# Fitting a minibinder to the surface of GspG

How can a small protein grip a helix where nonpolar groups lie among charged side chains? Covering nonpolar surface releases water and is favorable, but covering a charge is costly unless a partner replaces the water it loses. This is the problem posed by a site on GspG, the major pseudopilin of the type II secretion system in Pseudomonadota. All structures and binding outcomes here come from computation, not experiment.

The target sequence: MIIALLAGFVGPRIFSNVDSAKEKTALRQMHSLADALGQYRLDTGSYPTESQGLNALTEQPSDSTSWHGPYLTQQVPLDPWGNPYQWHNPTREKNSVNEVDITSGGKDGNSIVYGF

The starting binder, 94 residues long: SSPEERRRRREEERAERNLRYKELGREAARKFEEYLRSIGIEGLSVADLLEEMDKLVPAWLRENGLDPNDEQLRRVLAKELRKAIKRALRERDQ

On the binder's second helix, Val46 and Leu50 rest against target Gly38 and Leu42, with Leu50 also reaching target Arg41. Binder Ala47 meets target Phe116, and binder Asp54 forms a salt bridge with Arg41. From the third helix, Arg82, Ile85 and Lys86 gather around target Leu42, and Lys86 pairs with target Asp43.

Each mutant is made from the running best, initially this design, and compared with it. Substitutions always refer to the binder.

## K31R

What follows when K31R exchanges one positive side chain for another in the first helix?

The mutant ranks about the same and is set aside. The pose shifts, but neither lysine nor arginine keeps a steady contact with the target, which fits a neutral result.

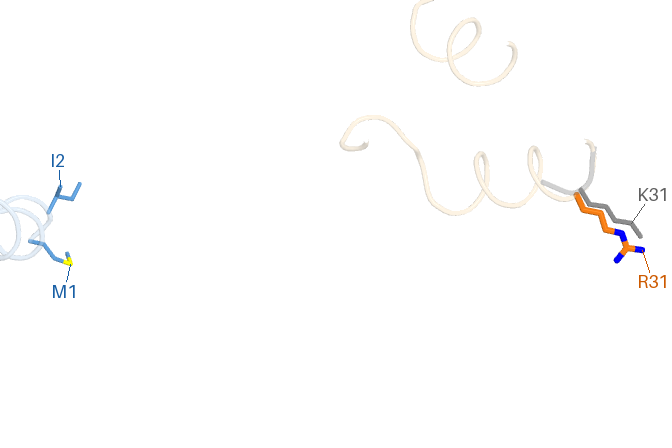
K31R is shown with target Met1 and Ile2, with the old side chain gray, the new one orange and target residues blue. These views use one predicted model apiece and draw its polar contacts as dashes; the text counts only contacts that most of the models share.

## D54E

Does lengthening an acidic side chain in the second helix, D54E, matter?

Predicted affinity decreases. Like aspartate, glutamate forms a salt bridge with target Arg41 and lies near the negative target Glu99. The pose shifts, so the extra methylene may make the same pairing harder to accommodate.

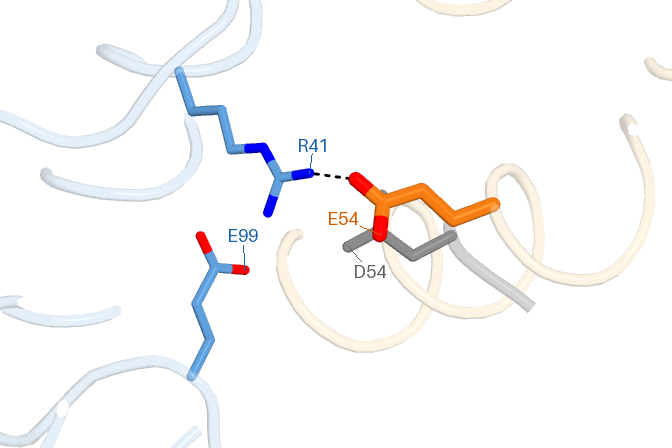
D54E is shown with target Arg41 and Glu99.

## D48E, L50I and A59D

How does the binder fare with D48E, L50I and A59D, all in its second helix?

It ranks worse. In a shifted pose, Ile50 touches target Gly38, Arg41 and Leu42 just as leucine does, while positions 48 and 59 have no steady target contact before or after. Isoleucine and aspartate suit helices less well than the residues they replace, but no single substitution can be blamed.

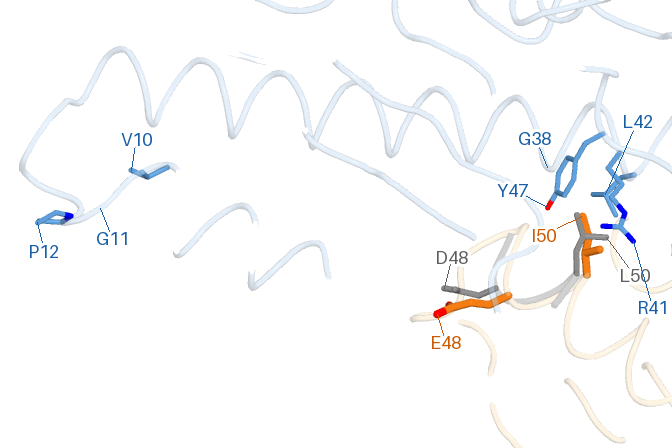
L50I and D48E appear with target residues including Gly38, Arg41 and Leu42.

## K55E

What is the effect of K55E, a charge reversal in the second helix?

The mutant is predicted to bind far more weakly. Lys55 has no lasting partner on the target, yet the glutamate version cannot be placed reliably. The contacts do not explain this, though more negative charge beside binder Glu51 and Asp54 may be unfavorable.

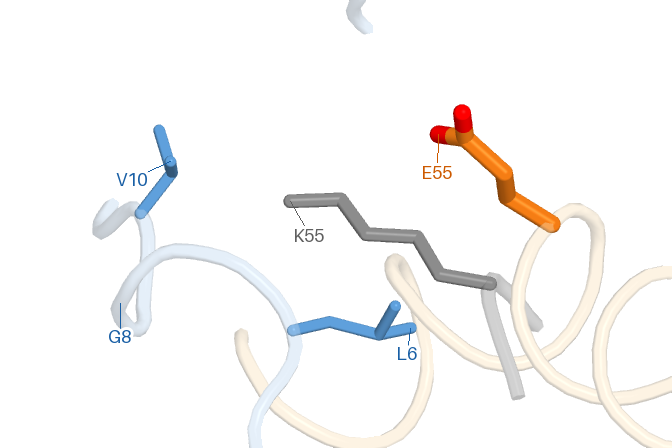
K55E is laid onto the earlier pose, with target Leu6, Gly8 and Val10.

## A47S, L50R and I85L

What if A47S and L50R in the second helix accompany I85L in the third?

Predicted affinity decreases sharply. The original residues supply nonpolar contact with target Phe116, Gly38 and Leu42, and the mutant has no dependable pose. Putting a hydroxyl and a charge into this patch plausibly hurts, especially near target Arg41, although the substitutions are not tested separately.

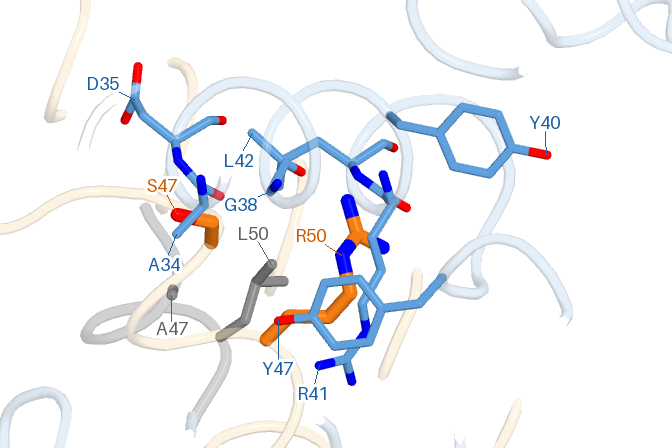
L50R and A47S are overlaid on the earlier pose, with target residues including Ala34, Gly38, Arg41 and Leu42.

## L50H, W60Q and R82W

Where does a mutant rank with L50H and W60Q in the second helix and R82W in the third?

It ranks far worse, and its placement is uncertain. It gives up nonpolar Leu50 as well as Arg82, which hydrogen bonds to the backbone of target Leu42. Trp60 has no steady target contact but might support the binder's fold. Any of these changes could contribute.

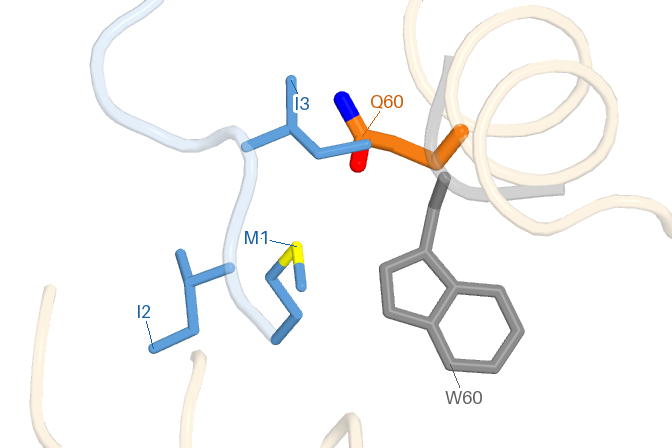
W60Q is superimposed on the earlier pose, with target Met1, Ile2 and Ile3.

## Y35F

How much changes when Y35F removes a hydroxyl from the first helix?

Predicted binding becomes much weaker. Tyr35 makes no consistent contact with GspG, and the mutant yields no trustworthy pose, so the contacts leave this loss unexplained.

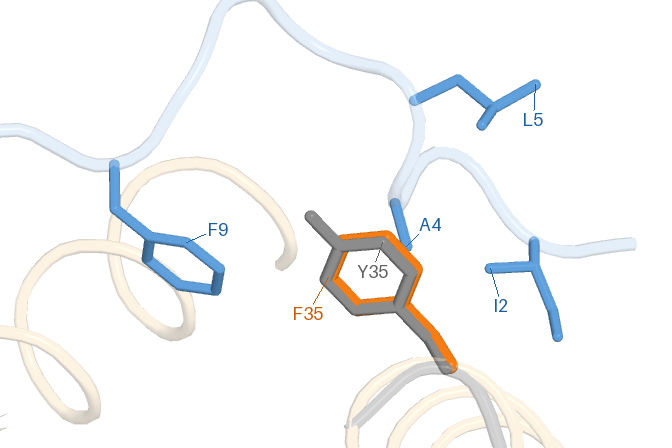
Y35F is laid onto the earlier pose, with target Ile2, Ala4, Leu5 and Phe9.

## V46M

Does the second helix benefit from the longer nonpolar side chain of V46M?

No, the mutant ranks far worse. Valine sits against target Gly38 and Leu42, whereas methionine leaves the complex poorly defined. Glycine has no side chain and lets another helix approach closely, so there may be room only for a compact residue.

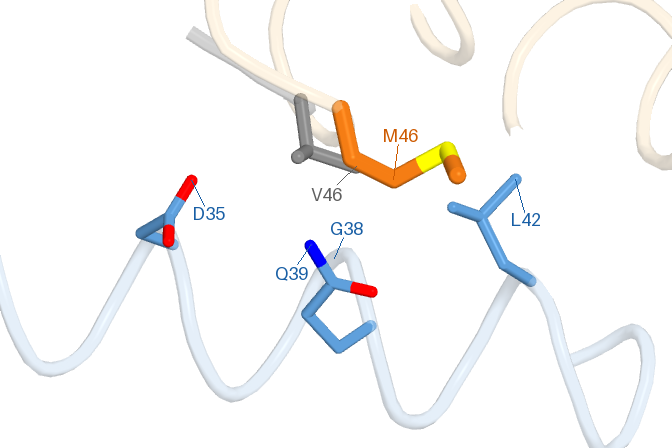
V46M is overlaid on the earlier pose, with target Asp35, Gly38, Gln39 and Leu42.

## E51K

What comes of E51K, a charge reversal in the second helix?

Predicted affinity increases greatly, and this mutant becomes the running best. Glu51 has no steady target contact, but Lys51 hydrogen bonds to target Asn98 and lies against target Phe116. Lysine seems suited to both, with an amino group to donate a hydrogen bond and a hydrocarbon stem to cover a ring. Its charge may also be more welcome near target Glu99.

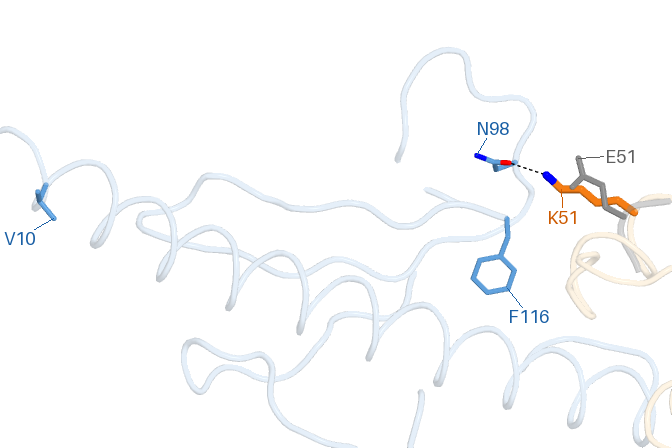
E51K is shown with target Val10, Asn98 and Phe116.

## V46R

With Lys51 in place, how does V46R in the second helix perform?

It is predicted to bind much more weakly. Valine's fit against target Gly38 and Leu42 gives way to an uncertain pose. Since uncharged methionine also fares badly here, size is a likely cause, perhaps compounded by the cost of burying a charge.

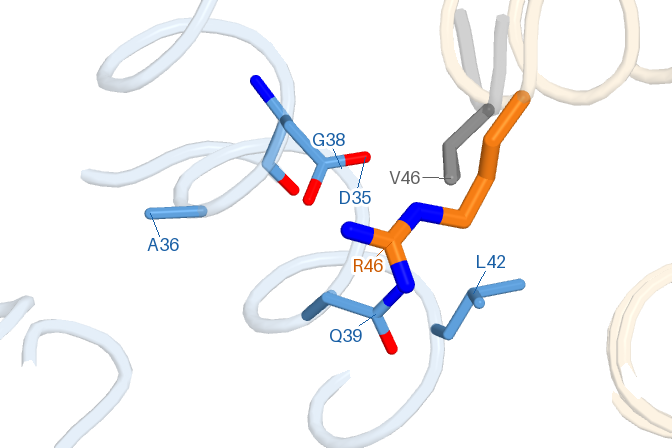
V46R is superimposed on the earlier pose, with target residues including Asp35, Gly38 and Leu42.

## K31P

What happens when K31P puts a proline in the first helix?

The mutant ranks better and is carried forward. Lys31 has no steady target contact, and Pro31 only grazes target Ile2, but the pose shifts. The backbone of binder Gly43 gains a hydrogen bond to target His31, binder Ser45 meets target Asp35, and binder Ala47 reaches target Ala34. Meanwhile, binder Lys51 leaves target Phe116, and binder Arg82 leaves target Gly45. Proline often bends or interrupts helices, so its benefit may come indirectly through the binder's shape.

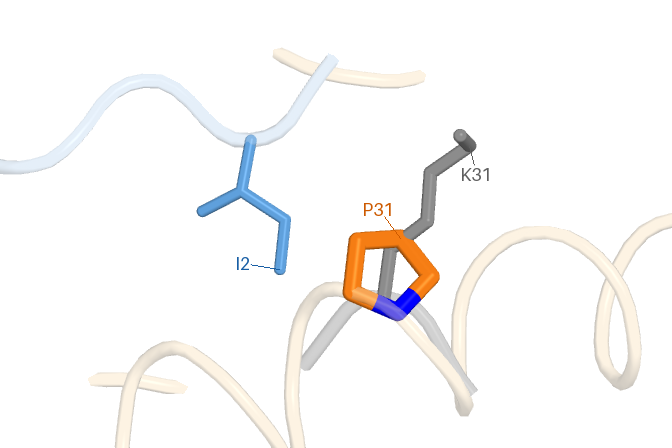
K31P is shown with target Ile2, with the old binder laid onto the new pose.

## L44H

How does the new running best respond to L44H, in the loop before the second helix?

Predicted affinity decreases steeply. Leu44 lies against target Phe9, while histidine finds no steady partner. As the pose moves, the Gly43 hydrogen bond disappears, and binder Leu56 and Glu63 lose target Ile2 and Met1, respectively. These losses need not be the cause, since the more polar histidine might instead disturb the binder's own packing.

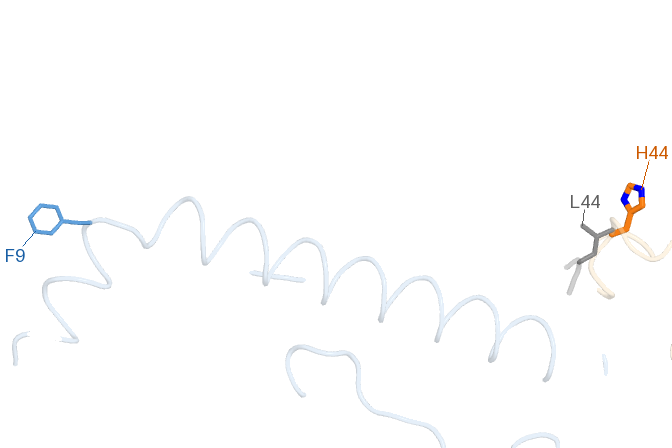
L44H is shown with target Phe9.

## L56M

Does L56M, a swap between nonpolar residues in the second helix, alter the ranking?

The ranking is essentially unchanged, so Leu56 stays. Methionine drops leucine's contact with target Ile2, and the shifted binder loses contacts with target His31, Phe9 and Asp35. However, Lys51 regains target Phe116 and Arg82 regains target Gly45, suggesting that the two arrangements are comparably favorable.

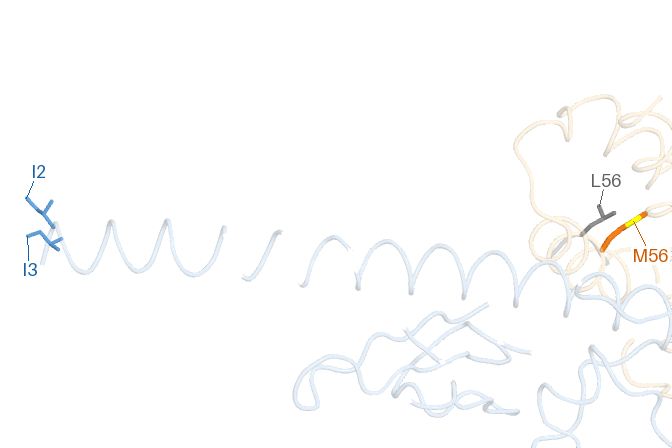
L56M is shown with target Ile2 and Ile3.

## D48Y

What does an aromatic ring bring to the second helix in D48Y?

This mutant ranks far worse. Asp48 only brushes target Phe9 and His31, and with tyrosine no reliable complex emerges. The ring may be too bulky or the lost charge may matter, but such light contacts cannot settle the reason.

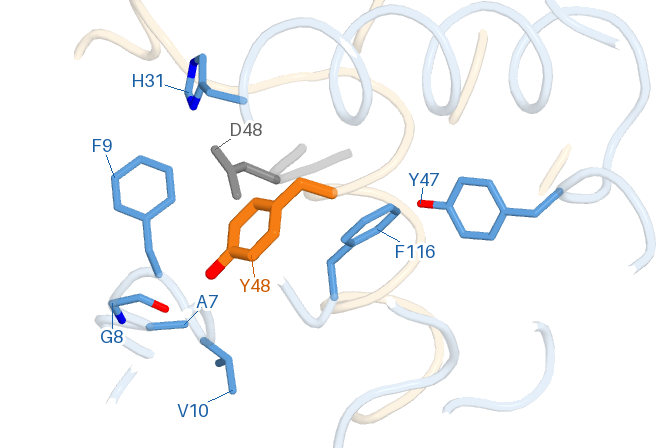
D48Y is overlaid on the earlier pose, with target residues including Phe9 and His31.

## V46Y

How does V46Y, another tyrosine substitution in the second helix, compare with the running best?

Its predicted affinity is far lower. Val46 nestles against target Gly38, Gln39 and Leu42, and its backbone hydrogen bonds to target Asp35. The tyrosine mutant cannot be positioned with confidence. Nonpolar, charged and aromatic replacements have all lost heavily here, which points to their shared feature, greater size.

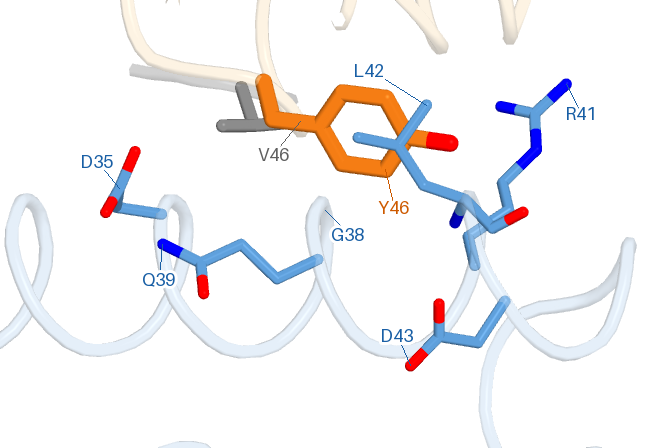
V46Y is laid onto the earlier pose, with target residues including Asp35, Gly38, Gln39 and Leu42.

## D48A, E63K and R82L

What results from D48A and E63K in the second helix together with R82L in the third?

The combination ranks much worse. Ala48 loses aspartate's light contacts, and Lys63 lacks glutamate's contact with target Met1. Leu82 touches target Gly45 but gives up arginine's packing and hydrogen bond at target Leu42. The shifted pose also sheds contacts from binder residues 43 to 45. Leucine's side chain cannot donate a hydrogen bond, a plausible cost, though its share is not isolated.

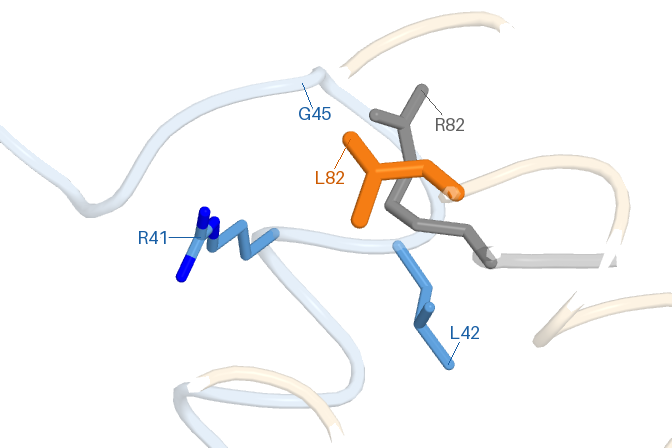
R82L is shown with target Arg41, Leu42 and Gly45.

## R10S, A47V and P68V

What results from combining R10S in the first helix, A47V in the second and P68V in a loop?

The mutant is predicted to bind more tightly and becomes the running best. Val47 keeps alanine's partners, target Ala34 and Phe116, while positions 10 and 68 have no steady target contact before or after. The pose shifts, returning Lys51 to target Phe116 and Arg82 to target Gly45, as binder residues 43 to 45 release target His31, Phe9 and Asp35. Valine may fill the nonpolar patch better, but the gain belongs to the three substitutions together.

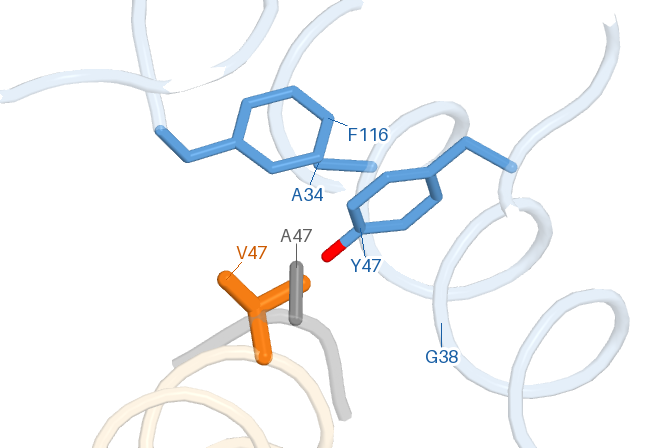
A47V is shown with target Ala34, Gly38, Tyr47 and Phe116.

## The design with R10S, K31P, A47V, E51K and P68V

The overall best carries these five substitutions. It ranks far better than the start, and its interface is predicted with confidence.

Its sequence: SSPEERRRRSEEERAERNLRYKELGREAARPFEEYLRSIGIEGLSVVDLLKEMDKLVPAWLRENGLDVNDEQLRRVLAKELRKAIKRALRERDQ

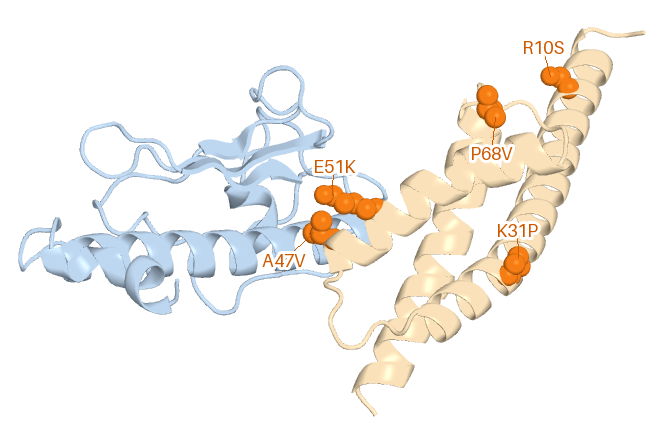
The whole final complex shows the target in pale blue and the binder in pale orange, with side chains that differ from the start as orange spheres.

## What GspG asks of a binder

The predictions favor compact nonpolar side chains along the binder's second helix: Val46 against target Gly38 and Leu42, Val47 against target Ala34 and Phe116, and Leu50 against target Gly38 and Arg41. Lysine is strongly preferred to glutamate at binder position 51, where it finally rests on Phe116. At position 54, aspartate is preferred to glutamate as the partner for Arg41.

The best model also surrounds target Leu42 with binder Arg82, Ile85 and Lys86. Arginine adds a hydrogen bond to the target backbone, and lysine a salt bridge to target Asp43, although none of these positions is tested alone. Contacts with target Phe9 and His31 appear dispensable.

The predictions disfavor long or bulky residues at binder position 46, and combinations that put polar residues at 50 or remove Arg82. They also favor keeping binder Tyr35, Leu44, Asp48 and Lys55, where the single substitutions tried are costly even though these residues lie outside the final interface.